Reading an antibody interface on a bacterial carrier domain

The surface this antibody covers is mostly helical, with a few loop residues alongside. It mixes exposed hydrophobic side chains with small polar ones, histidines and a number of acidic groups. The target is a carrier domain-containing protein from Gammaproteobacteria, possibly just one domain of it, and the binder is an antibody Fv.

Target sequence: MSDKMTQVRITDFILDRLSAQTHQPKENIDIQLPLANYGVDSIHALSLCAELEEWLNIEIEPTIAWDYPTIAQMAEFLESEVTAASR

Starting antibody: VH: QVQLRESGPGLVKPSQTLSLTCTVSGDSVTGRFVFWNWIRQRPGRGLEWIGYILLRGITTYNPSLRSRIAISLETAKNQLSLRLSSVSAADTAIYYCARLELVFQGGTVYVKIAFWGQGTLVTVSS VL: DIQMTQSPSSLSASVGDRVTITCRASHNVDNYLNWYQQKPGKAPKLLIYAASRLASGVPSRFSGSGSRTDFTLTISSLQPEDFAAYYCQQLESDPFTFGQGTRLEIK

A model of the two together, with the target as the first chain:
Amino acid sequence: MSDKMTQVRITDFILDRLSAQTHQPKENIDIQLPLANYGVDSIHALSLCAELEEWLNIEIEPTIAWDYPTIAQMAEFLESEVTAASR
Amino acid sequence: QVQLRESGPGLVKPSQTLSLTCTVSGDSVTGRFVFWNWIRQRPGRGLEWIGYILLRGITTYNPSLRSRIAISLETAKNQLSLRLSSVSAADTAIYYCARLELVFQGGTVYVKIAFWGQGTLVTVSS
Amino acid sequence: DIQMTQSPSSLSASVGDRVTITCRASHNVDNYLNWYQQKPGKAPKLLIYAASRLASGVPSRFSGSGSRTDFTLTISSLQPEDFAAYYCQQLESDPFTFGQGTRLEIK
């Protein structure tokens, strides 16, 4: 159905979690920059993947944060995975 | 039950490379949300985190040792390894491997290091 | 690097005493703080994770408290088997640094 709305919701979820993890306001987080720019380490990256897996109710490879290192890239990939799983 | 066991030479000469293996049973070294750590304890210095490796060979090393460390997975043998190059007497320590697990529960992620190997002493001496 | 400072570095106490050990982080580590017990010749044993959560099989006389930068490990009634070294470790960011340790001796 609405691919763009799902991607927006995933982006916002990731922003909420990064804001909490990094202690930065959401508005200070650029979705086009790598997570590493905000000091996100491997534990926090995998923690984010675990939270996304539970929320989206799909199996997520824990290493996607390295394959898709920006919020925008990760959200786009995850939207495609949600769409594939709903078939 | 998960068990870890370090193995390797107990004596290494200065300037050589220290090589250790950690054999894992009761779990896969390619497990999801698990980090395989090396930690050492030098005499009188307490515990020092060396680095970790997780699935697909993704590594992170302590900056103080980074230029001399290589950690790798040996998935066919369900093992991880540590190589520390150019050793000196300052590298004499007990070396542990340990399993770090991320556990998601109640909307919160918890970090546990509950499983450690017994440790292996490595002495760097002529 | 986040430095972890434990206090005291050593301590003597009697069986039955209430013992507290503190750990202070140079930066905010939220609740990403573990406590370990290490007996001579043995690997560290996880006591507390997430600052206050008791690890499986650990006696309830052990408890942890604190958040952000200041943390406390408490043994409510010291037993003879509690003679050991105790370490805190932060897991907020790599390198995952340990405190320098506290040796606990039983009088």

All structures here are computed predictions, and every outcome comes from evaluating the modelled interface, not from measurement. Antibody residues carry H: for the heavy chain or L: for the light chain, and target residues have no prefix. Numbering runs sequentially along each chain, not by an antibody scheme.

At the start, the heavy chain's binding loops, or CDRs, cover the stretch from Ser42 to Glu54 and another from Glu59 to Asp67. The light chain lies against His23, Asp41, Ile43 and His44. Each new design is made from the best design so far and compared with it.

What happens when H:Phe104 changes to Arg in CDR-H3? Predicted binding is about the same, and the starting design stays. The phenylalanine rests against Glu51 and Glu54, whereas the arginine lies along Ala50 and forms a salt bridge with Glu53. A positive charge suits this acidic patch, but the new contacts may merely compensate for the old.

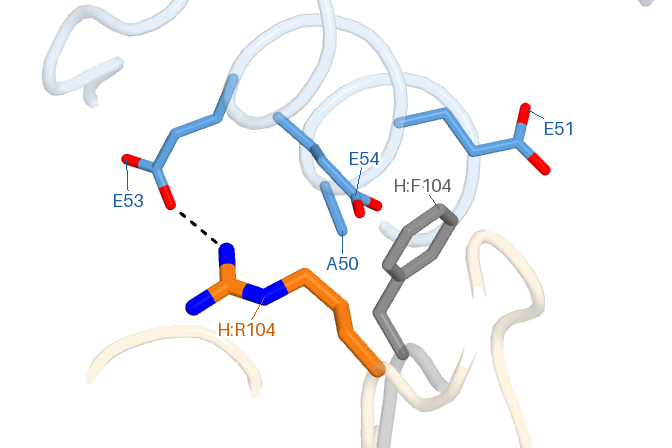
H:Phe104 to Arg near target Ala50, Glu51, Glu53 and Glu54, with the old side chain gray, the new one orange and target residues blue. These views use one predicted model apiece and draw its polar contacts as dashes; a bond that most other predictions lack is treated as absent in the text.

How does H:Ile58 to Ser, in CDR-H2, fare? It ranks far worse. Isoleucine sits against Thr63 and Trp66, and with serine the complex can no longer be modelled reliably. A small polar side chain probably cannot supply the nonpolar surface that the tryptophan ring favors.

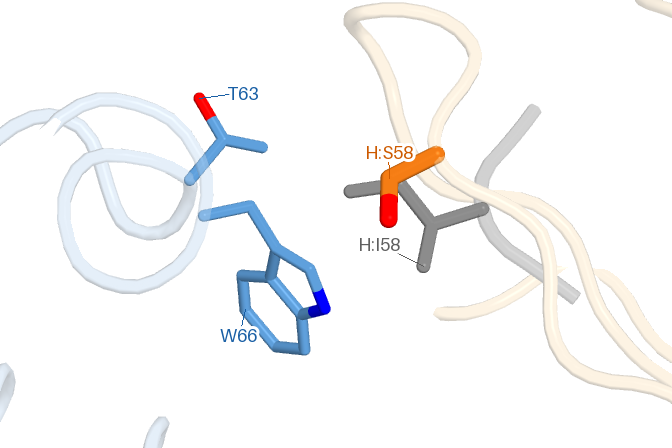
H:Ile58 to Ser beside target Thr63 and Trp66.

And H:Phe33 to Val, in CDR-H1? The predicted loss is large. The phenyl ring spans Cys49, Ala50 and Pro62, while the valine design has no dependable placement on the target. Valine is hydrophobic too, so the ring's reach or flat shape seems to matter.

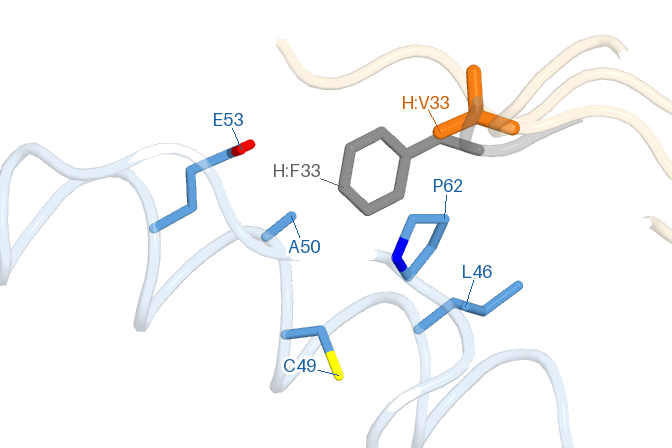
H:Phe33 to Val among target Leu46, Cys49, Ala50, Glu53 and Pro62.

What about H:Tyr52 to Pro in CDR-H2, together with H:Leu100 to Phe and H:Leu102 to Arg in CDR-H3? This is a much poorer predicted binder, with an uncertain binding position. Beforehand, the tyrosine hydrogen bonds to Ser42, and the leucines meet Ile43 and Leu46, respectively. Proline could distort its loop and arginine brings charge to a hydrophobic spot, but the effects cannot be separated.

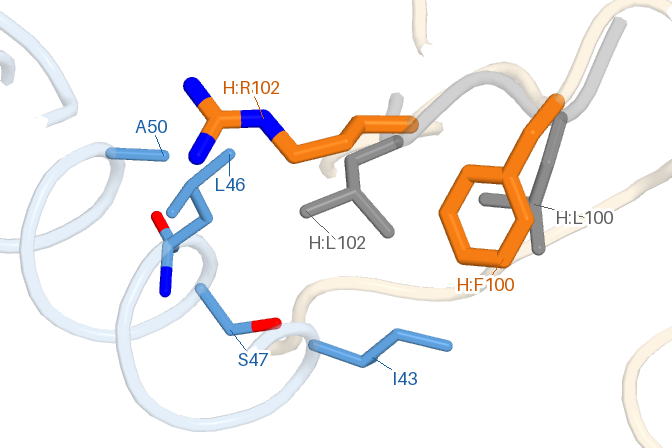
H:Leu102 to Arg and H:Leu100 to Phe, laid onto the earlier design's pose, near target Ile43, Leu46, Ser47 and Ala50.

What does H:Leu100 to Tyr do alone? The ranking hardly moves, and the substitution is not kept. Leucine touches Ile43, whereas tyrosine makes no consistent contact with the target. That leucine contact appears to contribute little.

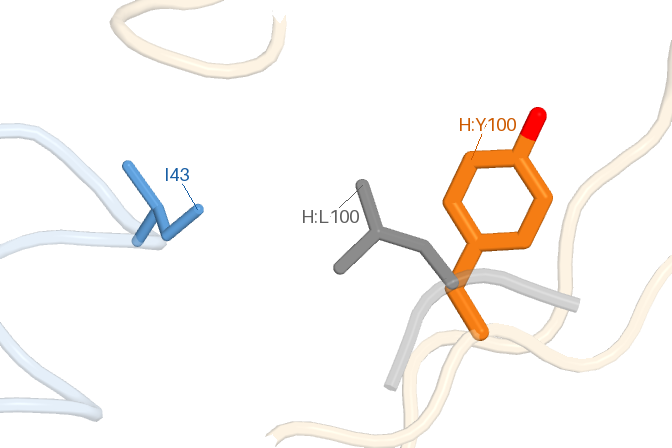
H:Leu100 to Tyr near target Ile43.

How does the design respond to L:Asp30 to Ala in CDR-L1? Predicted binding is essentially unchanged, so aspartate stays. Its hydrogen bond to His23 disappears, and alanine offers nothing in its place. An exposed hydrogen bond can be worth little, perhaps because water serves both partners nearly as well.

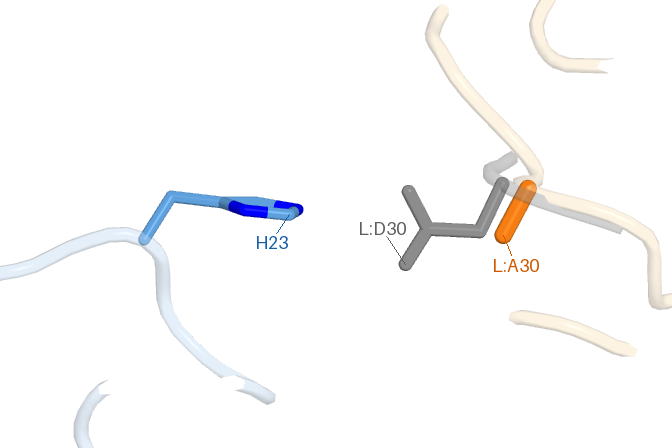
L:Asp30 to Ala beside target His23.

What comes of L:Leu91 to Pro in CDR-L3? The predicted effect is positive, making this the best design so far. Both residues only graze Ile43. Elsewhere, H:Tyr52 loses its hydrogen bond to Ser42 and H:Val111 loses contact with Ile43. The contacts do not explain the gain, though proline might influence the loop's shape.

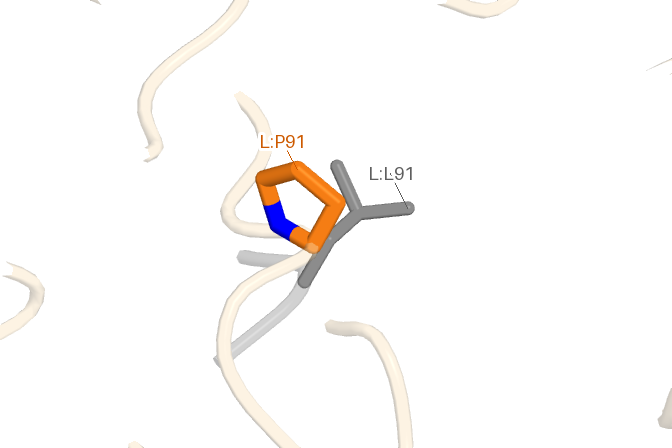
L:Leu91 to Pro, with no target residue close enough to be drawn.

With L:Pro91 in place, what is the effect of H:Leu102 to Ile? The design ranks about level, and leucine is retained. Isoleucine preserves the contact with Leu46 and also reaches Ile43. Either hydrophobic shape seems to serve here.

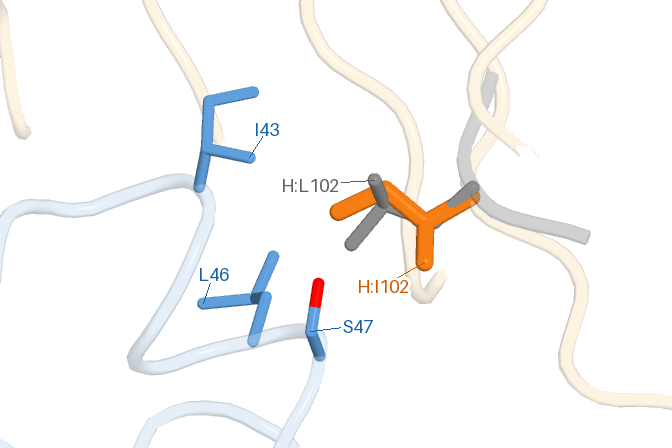
H:Leu102 to Ile near target Ile43, Leu46 and Ser47.

How do H:Phe33 to Tyr, H:Leu54 to Trp in CDR-H2 and L:Tyr32 to Met in CDR-L1 work together? Predicted binding is sharply reduced, and no trustworthy complex emerges. In the best design so far, H:Phe33 nestles among Leu46, Cys49, Ala50, Glu53 and Pro62, H:Leu54 meets Leu46 and Trp66, and L:Tyr32 brushes His44 and Ser47. Enlarging both heavy chain residues may crowd the area around Leu46, although no single substitution can be blamed.

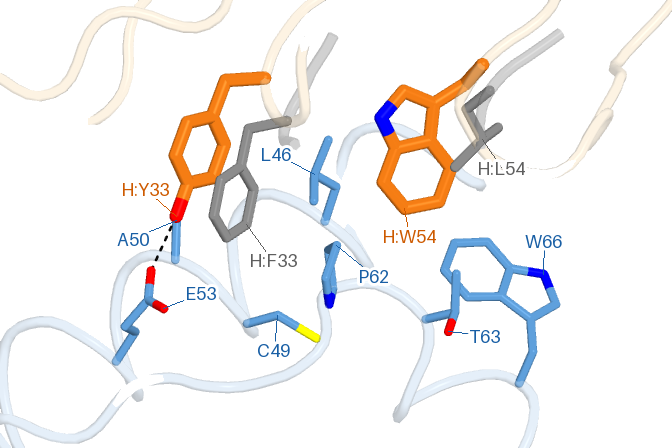
H:Phe33 to Tyr and H:Leu54 to Trp near target Leu46, Cys49, Pro62 and Trp66.

What follows from H:Leu55 to Tyr and H:Arg56 to Tyr in CDR-H2, plus H:Val109 to Ser in CDR-H3? The combination ranks worse. H:Tyr55 gives up leucine's contact with Thr63 and just skims Glu61. H:Tyr56 leans on Pro62 and Thr63 but lacks arginine's hydrogen bond to Thr63 and salt bridge with Asp67. H:Ser109 hydrogen bonds to Ser47 and Glu51, where valine made nonpolar contact. The lost salt bridge is one plausible cost among several.

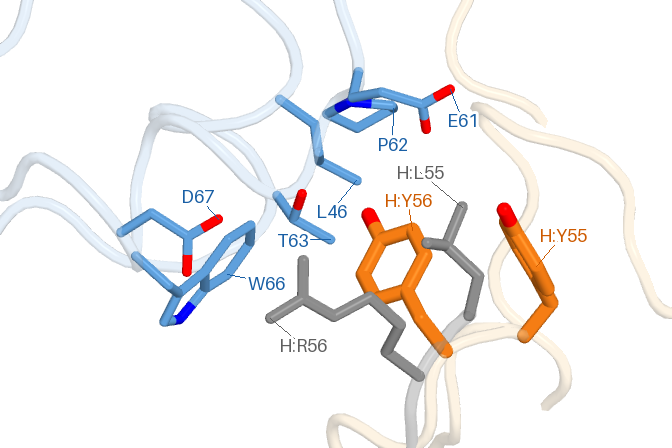
H:Arg56 to Tyr and H:Leu55 to Tyr near target Glu61, Pro62, Thr63 and Asp67.

Where does H:Phe35 to Gln, in CDR-H1, lead? Predicted binding stays much the same, and the substitution is set aside. Phenylalanine covers Ser42, Ile43 and Leu46. Glutamine still meets Leu46 and hydrogen bonds to Ser42, while H:Tyr52 regains its own bond to that serine. With a hydroxyl beside hydrophobic groups, this spot seems able to accept either chemistry.

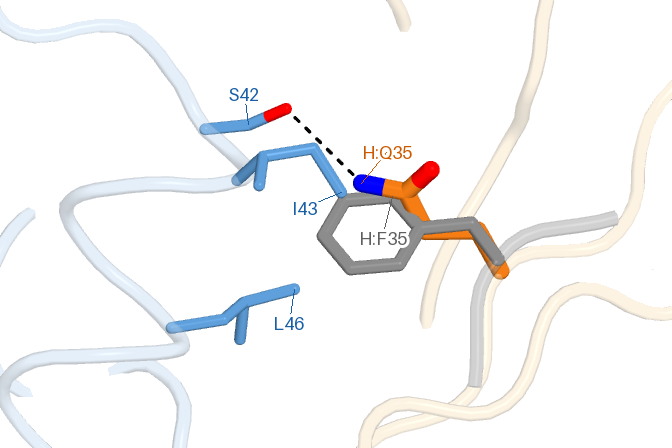
H:Phe35 to Gln beside target Ser42, Ile43 and Leu46.

What if H:Phe33 to Pro, H:Arg56 to Ile and H:Leu102 to Phe come together? The predicted effect is strongly negative, and the antibody's placement becomes unreliable. The design removes the ring over Cys49 and Pro62 and the charge paired with Asp67, and adds bulk beside Leu46. Given the valine result, losing H:Phe33 could be enough, but it is not isolated here.

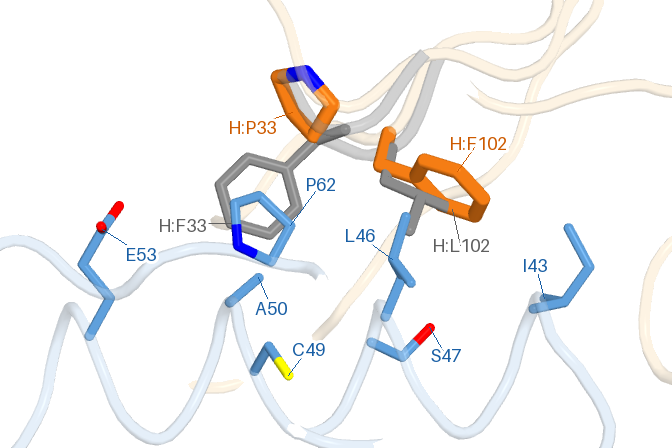
H:Phe33 to Pro and H:Leu102 to Phe, laid onto the earlier design's pose, near target Ile43, Leu46, Cys49 and Pro62.

How does L:Phe96 to Leu, in CDR-L3, compare? It is a better predicted binder and becomes the best design so far. Phenylalanine presses against Ile43, while leucine touches it only lightly. H:Tyr52 now contacts Ile43, and H:Leu100 no longer does. The smaller side chain may let its neighbors settle more comfortably around the isoleucine, though the contacts alone give no clear reason.

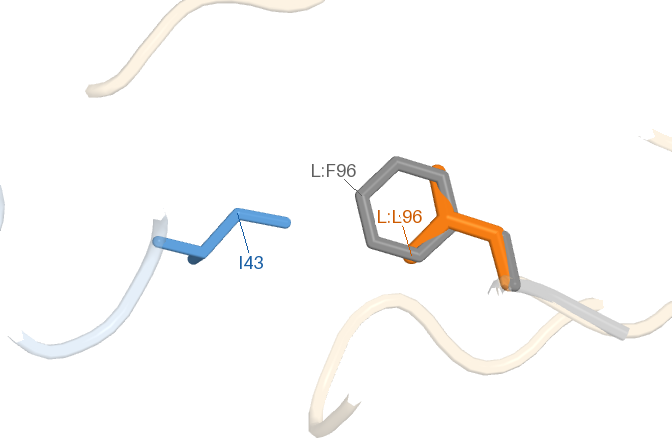
L:Phe96 to Leu beside target Ile43.

Carrying L:Pro91 and L:Leu96, how does the antibody take H:Leu102 to Asn? It ranks much worse. Asparagine fails to hold the contact with Leu46, and L:Asn28 and L:Asp30 also lose their hydrogen bonds to His23. Since isoleucine is tolerated and this similarly sized amide is not, the position probably needs nonpolar character.

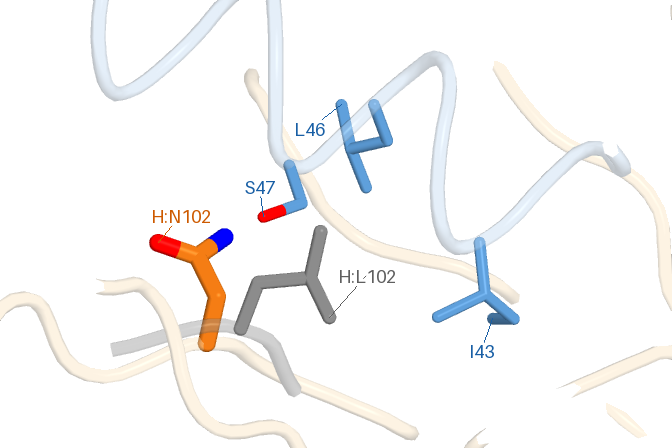
H:Leu102 to Asn near target Ile43, Leu46 and Ser47.

What results from combining H:Phe104 to Arg with L:Pro91 to Leu and L:Glu92 to Tyr, both in CDR-L3? Predicted binding is improved, and all three substitutions pass into the best design so far. H:Arg104 again trades Glu51 and Glu54 for Ala50 and a salt bridge with Glu53. The restored L:Leu91, like proline, only grazes Ile43.

At L:92, glutamate hydrogen bonds to His44 through both side chain and backbone. Tyrosine keeps the backbone bond, lies against His23 and His44, and hydrogen bonds to His23 and the backbone of Gln21. A ring tipped with a hydroxyl suits these histidines and is a tempting explanation, since the arginine alone was neutral earlier. Still, the gain belongs to the combination.

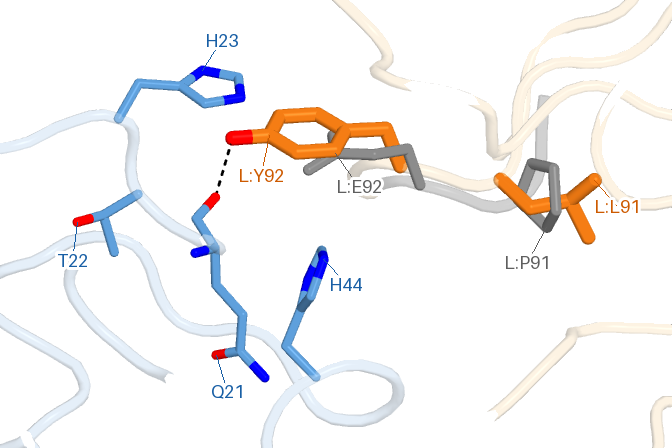
L:Glu92 to Tyr and L:Pro91 to Leu near target Gln21, Thr22, His23 and His44.

What does H:Phe33 to Ile do in this setting? The design is a far poorer predicted binder. The ring's contacts with Cys49, Ala50, Glu53 and Pro62 vanish, and isoleucine finds no lasting replacement. Neighboring H:Arg32 shifts a salt bridge from Glu59 to Glu61. As with valine, a branched aliphatic side chain seems unable to span this patch.

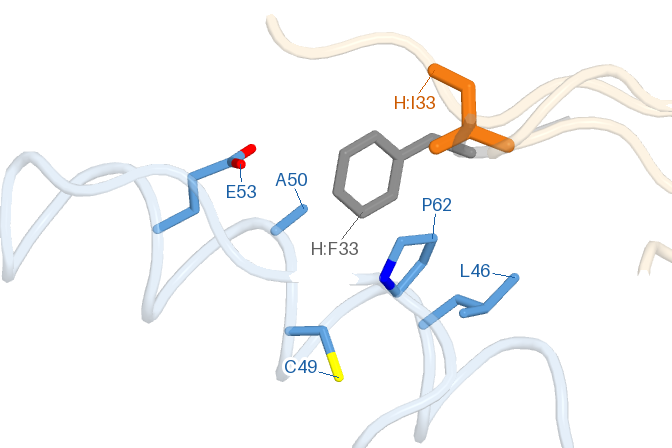
H:Phe33 to Ile among target Leu46, Cys49, Ala50, Glu53 and Pro62.

And what of H:Phe35 to Leu? There is no clear predicted gain or loss, so phenylalanine stays. Leucine keeps Ile43 and Leu46 but lets go of Ser42, while H:Leu54 picks up Trp66 and H:Leu102 picks up Ser47. Together with glutamine, this suggests the position does not require a ring.

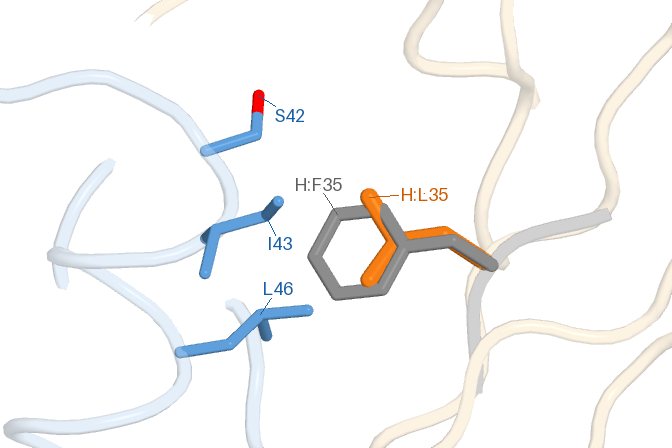
H:Phe35 to Leu beside target Ser42, Ile43 and Leu46.

How does H:Arg56 to Thr fare alongside L:Tyr32 to Asn and, in CDR-L3, L:Ser93 to Tyr? Predicted binding is reduced. Threonine still touches Thr63 but loses the hydrogen bond to it and the salt bridge with Asp67, and H:Leu55 and H:Ile58 slip off Thr63. L:Asn32 gives up the ring's contact with His44. L:Tyr93 only brushes Asp41, as serine did, and His23. L:Tyr92 gains contacts with Ala20 and Gln21, apparently too little to offset losses that could arise in either chain.

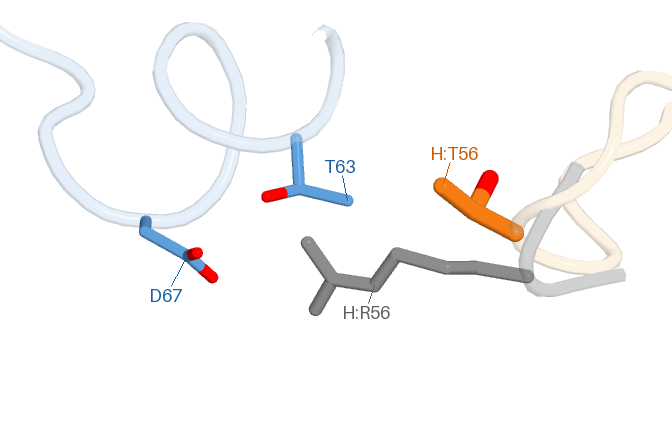
H:Arg56 to Thr near target Thr63 and Asp67.

The best design overall differs from the start by H:Phe104 to Arg, L:Glu92 to Tyr and L:Phe96 to Leu. It is a far better predicted binder than the starting antibody, and its interface is modelled with confidence.

Final antibody: VH: QVQLRESGPGLVKPSQTLSLTCTVSGDSVTGRFVFWNWIRQRPGRGLEWIGYILLRGITTYNPSLRSRIAISLETAKNQLSLRLSSVSAADTAIYYCARLELVRQGGTVYVKIAFWGQGTLVTVSS VL: DIQMTQSPSSLSASVGDRVTITCRASHNVDNYLNWYQQKPGKAPKLLIYAASRLASGVPSRFSGSGSRTDFTLTISSLQPEDFAAYYCQQLYSDPLTFGQGTRLEIK

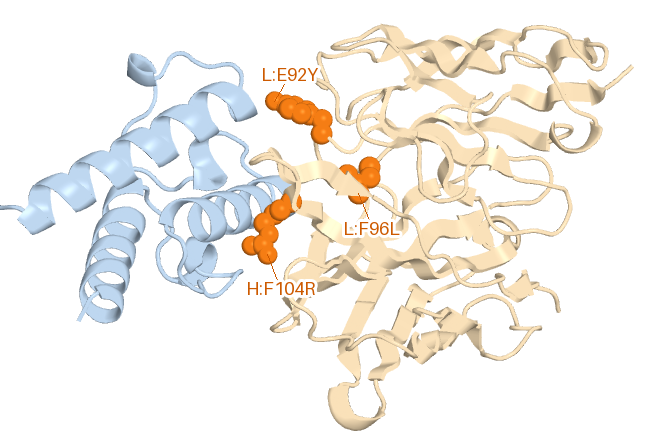
The whole final complex, with the target pale blue, the antibody pale orange and side chains that differ from the start as orange spheres.

So what does this target want from a binder? The predictions most clearly favor well-fitted hydrophobic side chains at three positions: phenylalanine at H:33 over Cys49, Ala50 and Pro62, isoleucine at H:58 against Thr63 and Trp66, and leucine or isoleucine at H:102 against Leu46. Near Ile43, they prefer leucine to phenylalanine at L:96.

With less certainty, because the evidence comes from combinations, they favor tyrosine at L:92 against His23 and His44, and arginine at H:56 facing Asp67. Arginine at H:104 complements Glu53 but shows no predicted advantage alone. H:35, H:100 and L:30 tolerate the substitutions tried, and the best design does without proline at L:91.

The changes to avoid, by these predictions, are trading the H:33 ring for a smaller aliphatic side chain and placing short polar residues at H:58 or H:102.